Scientist: The target is a bacterial CopC domain-containing protein: MSENAAAAGDHMAMGGQAMGKERKGAPSMSLALKPAGPFAVGRSQAVALMLTDLATGKSMGPDDMAVAHTKKLHLLIIDGSLSDYQHIHPQYDPSKPGTWRFDFAPRFGRTYKVWADVTRPNGGQEYVGTEMVAGDQPAPKPSSAVATKAAADGLIFSLSFSGPLKVGQGAQGSIAIADGKTGQPFAGLQPIMGAFGHIVAFAGNWNSIEHVHPLGAEPTLETERGGPVIRFHIKPEQAGTLKLFAQIRANGRETIVPFTLTVQR

The starting nanobody, numbered sequentially, is: EVQLVESGGGVVQPGGSLRLSCAASGSVSSDYDMAWYRQAPGKQRELVALIFPNGRTISADSVKGRFTISRVNAKDTVYLQMNSLRPEDTALYYCYMLQMLPGDFDHYWGQGTLVTVSS

A model of the two together, with the target as the first chain:
């Protein structure tokens, strides 16, 4: 939508424009997604994925990517109401060079935005975006009501920041985890993707993904445990509603915890 | 299976024009991207221009305003109109197709056509 069009002046296929981070000039990759058939709510559908290095025309396999957060390729998928967030790791198909595959089960018959999070072996991380149409139902407007507490899997999560969130200013965020029955701090978080939590944030206008940087030491052993506080850094680039999802692992279960925030101008 | 047949390369003086074409034949679907890439001696292959099924295009900054990519879907053919040619445009020009299929992709490269810009 707006950010891509303003930056590049050209348009990629469904992928190149709608995407999280501000761009300068032409994108370095294109992202194509092809489902094997139509999507249906609640039904898993196979999807093929290809990333193409636009400078060379090379379709990108595992050797063209560095491991980040324990995986080479991450998909961050969300519908227009900012409520059906899914984080998926496609599998490479060695029988079809350059092709990756994943399964997707939409919770709504709506358009989803998909960002591929890719790090090159010698370079920085890039989000490459596209749309994936799972139906024609309109999405409700995302709620703007601030929500900094959530409950899941018997735990309570409380989000706070070092100060008010303002466009262009870095801030440190903290998520405190407590046992929901006893109120005691919970320090039993298990490792997930090389951290004790993976955090992503989407601007309320659905047009961008905001970078979130985890703080603290990274676990290297499955037996390490984290909490009772997860800390991170964020520098919001859009004013207004910000939807944040924290993906955690506890008691052998992964869960995604949503929060809603407001970013001041 | 798809085959790409390139034509239109040759020798031309600076400031001249050439038109490259690339015709796809075989099991061509209705859903594919087409592109021209080029590789000069000693350099990496680089994008020249890309055209999507809906007609949108992307061109490298080095050729904007001089080269125009177009397609004729009824013939499964893509063209590259090259105007105001410079010696720096000398390269082997390759046609590329990404064919999109339900749940899959196929991609194809042509063998290349040589463009030489010299007096």
């Amino acid at each position: 939508m707006s950010e891509n069009a303003a930056a590049a002046g050209d348009h990629m296929a469904m992928g190149g424009q709608a995407m999280g981070k501000e761009r300068k000039g032409a994108p370095s990759m294109s992202l194509a997604l092809k489902p094997a058939g139509p999507f249906a709510v609640g039904r898993s559908q196979a999807v093929a994925l290809m990333l193409t290095d636009l400078a060379t025309g090379k379709s990108m396999g595992p050797d063209d990517m560095a491991v980040a957060h324990t995986k080479k390729l991450h998909l961050l998928i969300i519908d227009g109401s900012l409520s059906d967030y899914q984080h998926i790791h496609p599998q490479y198909d060695p029988s079809k060079p350059g092709t990756w595959r994943f399964d997707f089960a939409p919770r709504f018959g709506r358009t989803y935005k998909v960002w591929a999070d890719v790090t090159r072996p010698n370079g920085g991380q890039e989000y490459v975006g596209t749309e994936m149409v799972a139906g024609d139902q309109p999405a409700p407007k995302p709620s703007s009501a601030v929500a900094t507490k959530a409950a899941a899997d018997g735990l309570i999560f409380s989000l706070s920041f070092s100060g008010p969130l303002k466009v262009g200013q870095g801030a440190q965020g903290s998520i405190a985890i407590a046992d929901g029955k006893t109120g005691q701090p919970f320090a039993g978080l298990q490792p997930i993707m090389g951290a004790f939590g993976h955090i992503v944030a989407f601007a309320g206008n659905w047009n961008s993904i905001e970078h979130v940087h985890p703080l603290g030491a990274e676990p290297t052993l499955e037996t390490e445990r984290g909490g009772p506080v997860i800390r991170f850094h964020i520098k919001p680039e859009q004013a207004g509603t910000l939807k944040l999802f924290a993906q955690i692992r506890a008691n052998g279960r992964e869960t995604i915890v949503p929060f809603t925030l407001t970013v001041q101008r | 299976e798809v085959q790409l047949v390139e034509s239109g390369g040759g020798v031309v003086q600076p400031g001249g024009s050439l038109r490259l074409s690339c015709a796809a034949s075989g099991s061509v679907s209705s859903d594919y991207d087409m592109a021209w890439y080029r590789q000069a001696p000693g350099k990496q292959r680089e994008l020249v221009a890309l055209i999507f099924p809906n007609g949108r295009t992307i061109s490298a900054d080095s050729v904007k305003g001089r080269f125009t990519i177009s397609r004729v879907n009824a013939k499964d053919t893509v063209y590259l109109q090259m105007n105001s040619l410079r010696p720096e445009d000398t390269a082997l020009y390759y046609c590329y197709m990404l064919q999109m299929l339900p749940g899959d992709f196929d991609h194809y490269w042509g063998q290349g056509t040589l463009v030489t810009v010299s007096s």

Structures and binding outcomes alike are computational estimates, and none has been measured.

What does p.Phe52Leu/p.Asp104Trp do?

Colleague: It is computed to be unfavorable. In the starting design, CDR2's Phe52 rests on target Met12, and CDR3's Asp104 forms salt bridges with target Lys96 and Arg101. Tryptophan cannot supply that charge, which may matter, but the new design has no reliable pose to inspect.

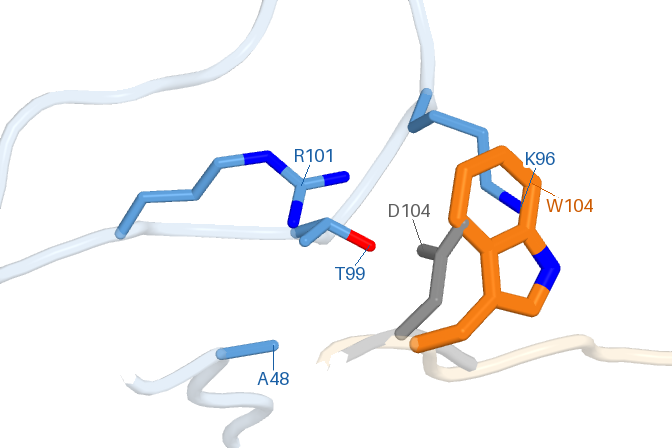
The p.Asp104Trp swap, laid onto the earlier pose near target Lys96 and Arg101, with the old side chain gray, the new one orange and target residues blue. Only one of the repeated predictions is pictured each time, with dashes for its possible hydrogen bonds; the text goes by what most predictions agree on, which may be fewer bonds.

Scientist: And p.Tyr96His, at the base of CDR3?

Colleague: That is a predicted gain, so it becomes the parent, the design later swaps build on. Tyrosine only grazes target Gly57, and histidine has no stable contact. The benefit may be indirect: the binder shifts, and its Asp104 now also packs against target Lys96.

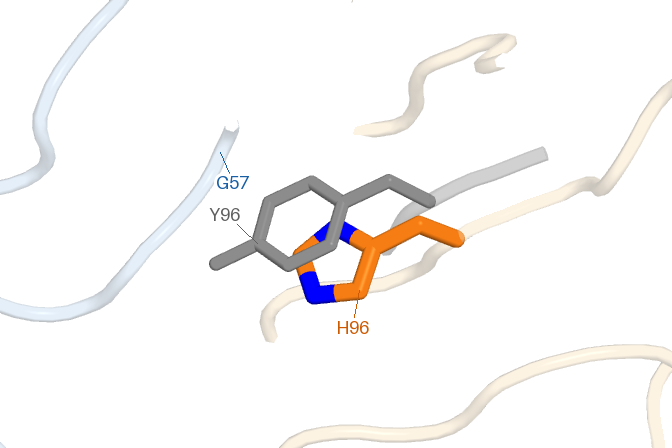
The p.Tyr96His swap beside target Gly57.

Scientist: What about p.Asp31Thr/p.His107Gln?

Colleague: It is neutral in silico, so the parent stays. CDR1 loses Asp31's salt bridge to target Lys34. In CDR3, Gln107 keeps histidine's contact with target Met50 and adds a hydrogen bond to target Ser59, while Phe105 reaches target Leu33 in a shifted pose. These changes may cancel out.

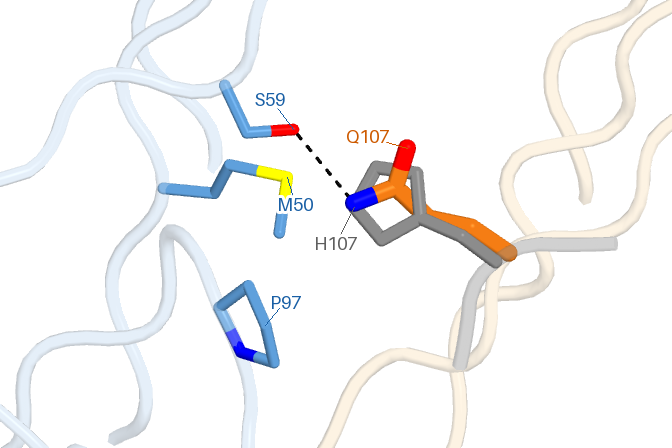
The p.His107Gln swap with target Met50, Ser59 and Pro97.

Scientist: How does p.Asp31Gln/p.Phe105Leu fare?

Colleague: It underperforms in silico. Gln31 offers target Lys34 a hydrogen bond in place of a salt bridge. Leu105 covers the same strand residues as phenylalanine: target Ala32, Lys34, Ala48, Leu49 and Met50. As the pose moves, binder Trp109 gains target Gly57, but Leu98 leaves target Met50 and Gly103 loses its backbone bond to target Lys34. Either swap could be responsible.

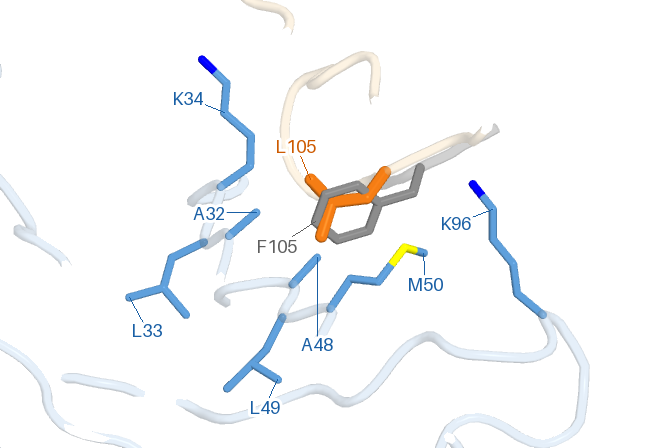
The p.Phe105Leu swap among target Ala32, Lys34, Ala48, Leu49 and Met50.

Scientist: What happens with p.Phe105Trp/p.Asp106Tyr?

Colleague: A large predicted loss, with no dependable pose. Tryptophan may be too bulky for Phe105's site, and tyrosine gives up Asp106's salt bridge to target Lys96. The two effects cannot be separated.

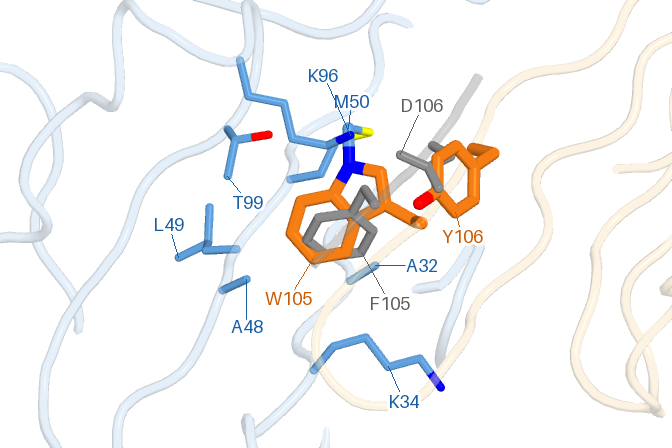
The p.Phe105Trp/p.Asp106Tyr swaps near target Lys34, Met50 and Lys96.

Scientist: And p.Asp33Asn/p.Gly103Ile?

Colleague: This pair is favored by the calculation and becomes the parent. CDR1 position 33 has no steady contact either way. In CDR3, Ile103 trades glycine's backbone bonds to target Lys34 and Pro35 for nonpolar packing on target Ala36, keeping the bond to target Arg101.

Framework Tyr37 gains a hydrogen bond to target Leu54's backbone, and Trp109 meets target Gly57. These additions may outweigh three losses: Asp104's salt bridge to target Arg101, and the links from Phe105 and Asp106 to target Lys96.

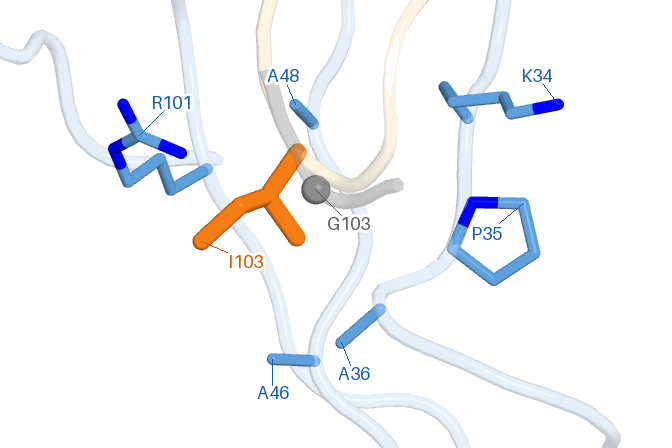
The p.Gly103Ile swap with target Lys34, Pro35, Ala36 and Arg101.

Scientist: What of p.Leu50Gln/p.Ile58His, in CDR2?

Colleague: It is strongly disfavored by the calculation, and its pose is uncertain. Both original residues brush target Leu54, and Leu50 also brushes target Ser30. Such light contacts hardly explain the drop; perhaps these hydrophobic side chains support the binder's own surface.

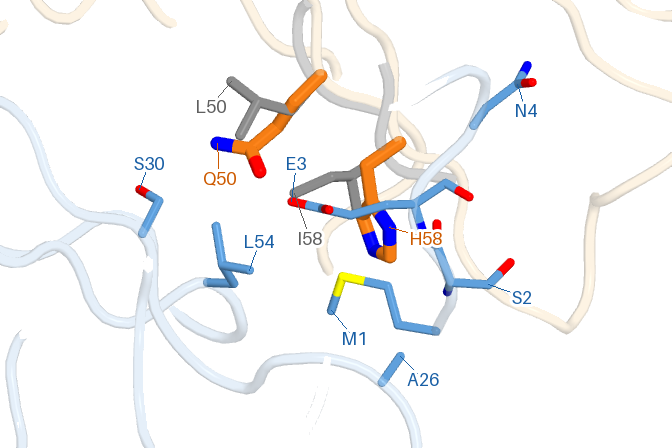
The p.Leu50Gln/p.Ile58His swaps, laid onto the earlier pose near target Ser30 and Leu54.

Scientist: Staying in CDR2, p.Phe52Ile/p.Thr57Asp?

Colleague: It is predicted to impair binding. Phe52 lies against target Ser30 in this parent, a contact the shorter isoleucine loses. Binder position 57 has no lasting contact before or after, though its new charge could contribute.

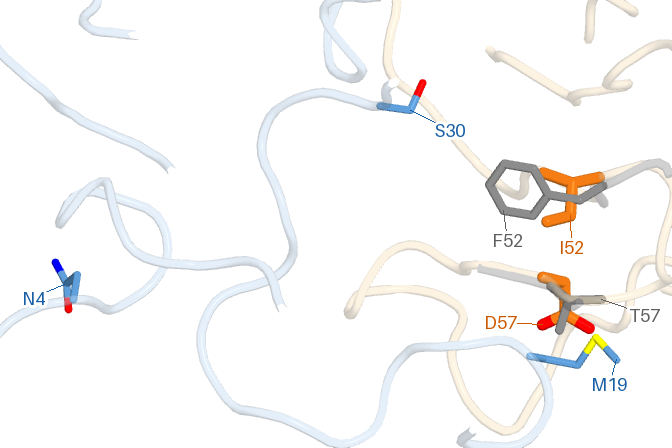
The p.Phe52Ile/p.Thr57Asp swaps with target Asn4, Met19 and Ser30.

Scientist: How about p.Arg56Asn/p.His107Leu?

Colleague: It outperforms the parent in silico and replaces it. CDR2 position 56 stays peripheral, skimming target Gln17 and Ala18 instead of Asn4. Position 107 moves its packing from target Met50 to Ser59. In the shifted pose, binder His96 packs against target Gly57 and hydrogen-bonds to its backbone, so a closer fit to that loop may be the reason.

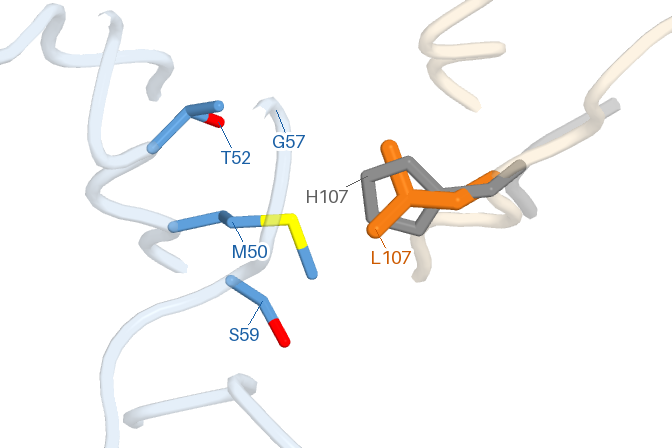
The p.His107Leu swap with target Met50, Thr52, Gly57 and Ser59.

Scientist: What does p.Phe105Ile/p.Asp106Ser give?

Colleague: Essentially no predicted change, and the parent stays. Ile105 keeps phenylalanine's contacts except target Thr99, so the site appears to accept an aliphatic side chain. Ser106 hydrogen-bonds to target Lys96, where this parent's aspartate again forms a salt bridge. Binder Met100 gains target Ala32, while Phe52 and Leu98 lose their packing.

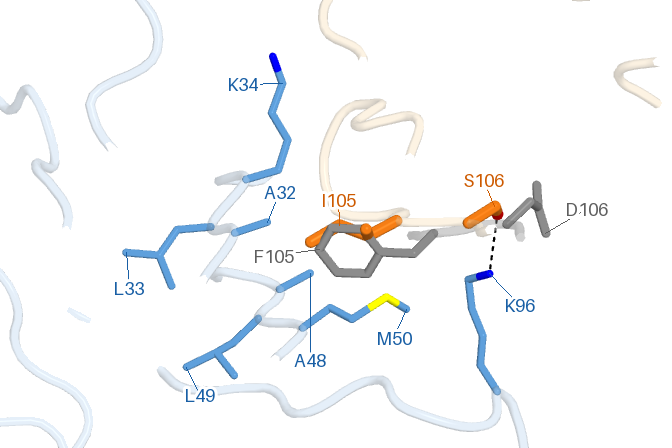
The p.Phe105Ile/p.Asp106Ser swaps near target Ala32, Lys34, Met50 and Lys96.

Scientist: And p.Thr57Ile alone?

Colleague: It is computed to be neutral and is not kept. Neither side chain engages the target steadily, so the added hydrophobic surface seems to have no partner.

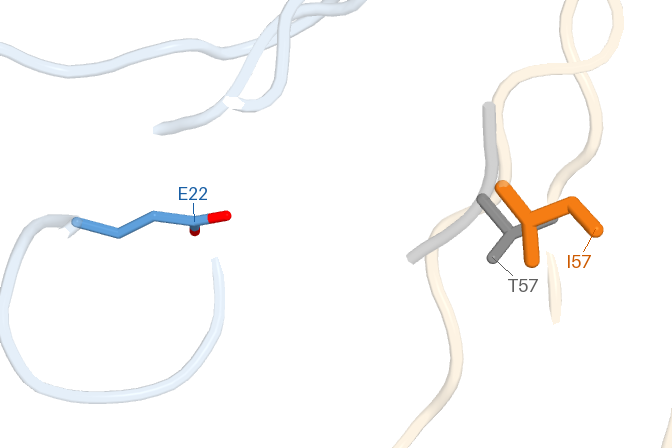
The p.Thr57Ile swap with target Glu22.

Scientist: What about p.Gln99Asn/p.Leu101Lys, in CDR3?

Colleague: That is predicted to improve binding, making it the new parent. The swapped residues explain little: position 99 has no stable contact, and position 101 only grazes target Lys34, before and after. The pose does adjust, bringing binder Leu107 against target Lys58.

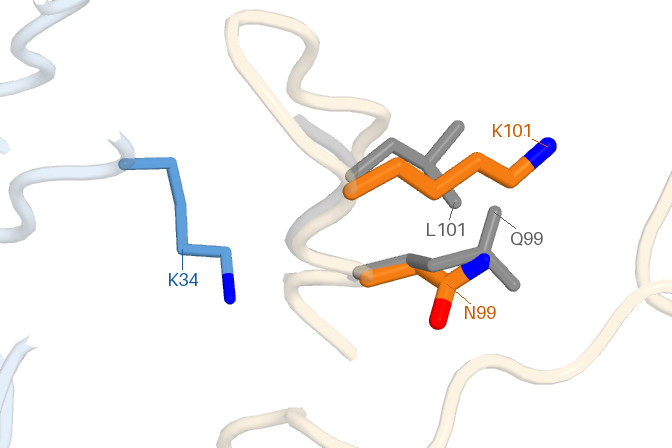
The p.Gln99Asn/p.Leu101Lys swaps near target Lys34.

Scientist: How does p.Leu50Asp/p.Phe105Tyr compare?

Colleague: It underperforms badly in silico, without a trustworthy pose. Aspartate puts a charge where leucine lightly meets target Leu54, and tyrosine adds a hydroxyl to a ring that sits on a largely nonpolar patch. Either could be costly. Both designs that make binder position 50 polar fare very poorly, though each has another swap.

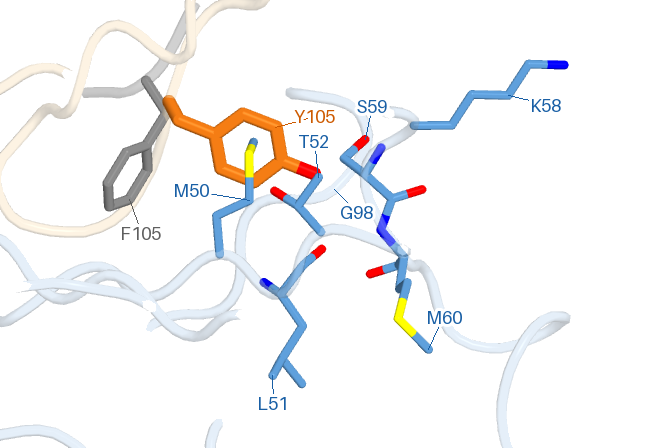
The p.Phe105Tyr swap, laid onto the earlier pose, with target Met50, Thr52, Lys58 and Ser59.

Scientist: And p.Asp104Trp by itself?

Colleague: A predicted loss, this time attributable to one swap. Tryptophan packs against target Lys96 but cannot pair with its charge. Nearby, binder Pro102 leaves target Ala36, and Ile103 loses the packing on target Pro35 and backbone bond to target Lys34 that it has in this parent. Met100's new contact with target Ala32 apparently cannot compensate.

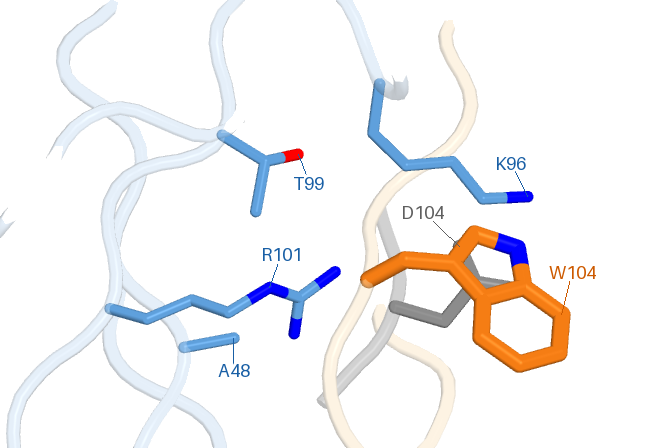
The p.Asp104Trp swap with target Ala48, Lys96, Thr99 and Arg101.

Scientist: What happens with p.Phe52Lys/p.Phe105Tyr?

Colleague: It is computed to be highly unfavorable, and no convincing pose emerges. Lysine replaces the ring now resting on target Gly15. Tyr105 is common to two large losses, suggesting that its hydroxyl fits the strand patch poorly, although it never appears alone.

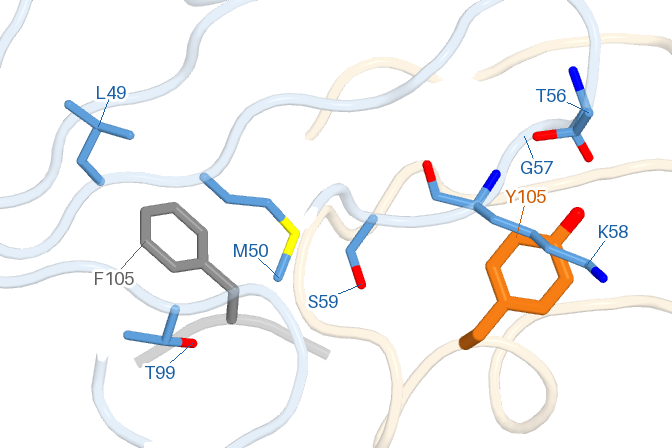
The p.Phe105Tyr swap, laid onto the earlier pose, with target Leu49, Met50, Lys58 and Ser59.

Scientist: And the reversions p.Asn56Arg/p.Ile103Gly?

Colleague: The calculation puts them about level with the parent, which stays. Position 56 has no steady contact either way. Glycine gives up isoleucine's packing on target Pro35, Ala36, Val47 and Ala48, but keeps the bond to target Arg101 and bonds backbone to backbone with Pro35 instead of Lys34. The backbone may matter more here than the side chain.

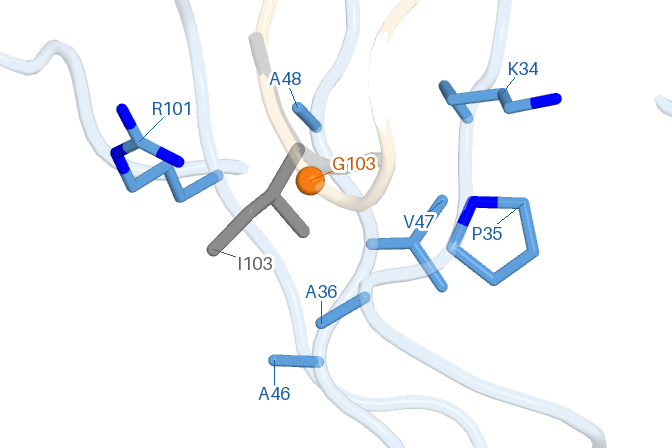
The p.Ile103Gly swap with target Lys34, Pro35, Ala36, Val47, Ala48 and Arg101.

Scientist: What about p.Ile103Gly/p.Phe105Pro?

Colleague: It is disfavored by the calculation. Gly103 retains only its bond to target Arg101. Pro105 keeps target Ala48 and Met50 and adds Thr99 and a bond to Lys96, but leaves Ala32, Leu33, Lys34 and Leu49. Binder Met100 and Pro102 partly fill in. Since glycine is tolerated in the previous design, the small, rigid proline is the likelier cause.

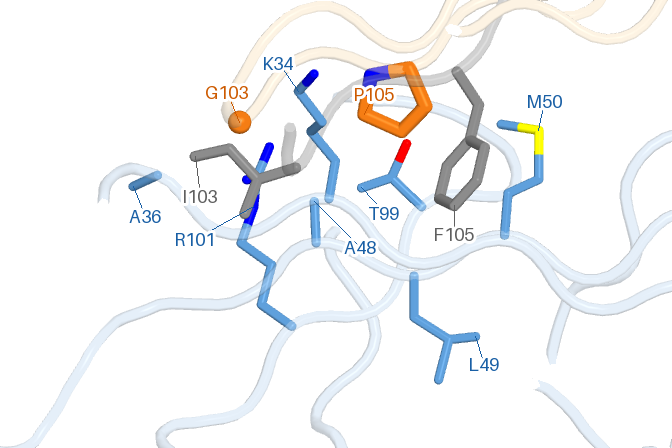
The p.Ile103Gly/p.Phe105Pro swaps near target Lys34, Ala48, Met50 and Arg101.

Scientist: Which design comes out best overall?

Colleague: The parent carrying p.Asp33Asn/p.Arg56Asn/p.Tyr96His/p.Gln99Asn/p.Leu101Lys/p.Gly103Ile/p.His107Leu. It far outperforms the start in silico, with a confidently modelled interface.

Its sequence is: EVQLVESGGGVVQPGGSLRLSCAASGSVSSDYNMAWYRQAPGKQRELVALIFPNGNTISADSVKGRFTISRVNAKDTVYLQMNSLRPEDTALYYCHMLNMKPIDFDLYWGQGTLVTVSS

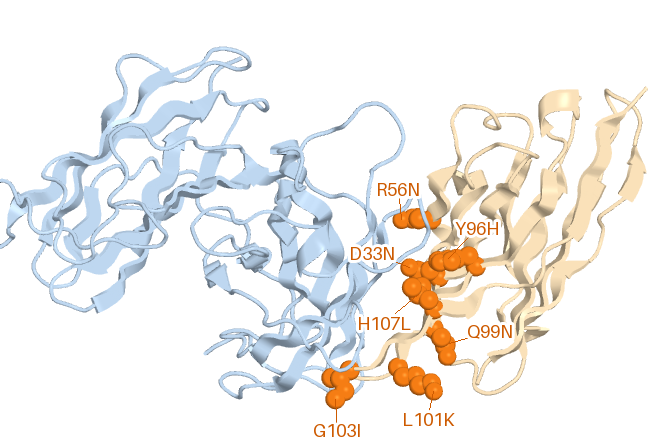
The final complex, with the target pale blue, the binder pale orange and side chains that differ from the start as orange spheres.

Scientist: So what does this target want from a binder?

Colleague: The predictions favor a hydrophobic CDR3 lying across the target's strands. Phe105 covers target Ala32 to Lys34 and Ala48 to Met50, flanked by binder Leu98, Met100 and Pro102. Isoleucine can serve at 105, while designs with leucine, proline, and especially tyrosine or tryptophan do worse, always alongside another swap. Position 103 contributes backbone hydrogen bonds, with isoleucine or glycine.

They also favor Asp104 opposite target Lys96. Asp31 pairs with target Lys34 but seems more replaceable. The target loop from Leu54 to Ser59 is met by binder Tyr37, His96, Leu107 and Trp109, through packing and hydrogen bonds to its backbone.

In CDR2, the predictions lean toward keeping Leu50, Phe52 and Ile58. They argue against polar replacements there, against tryptophan at 104, and against enlarging the ring at 105.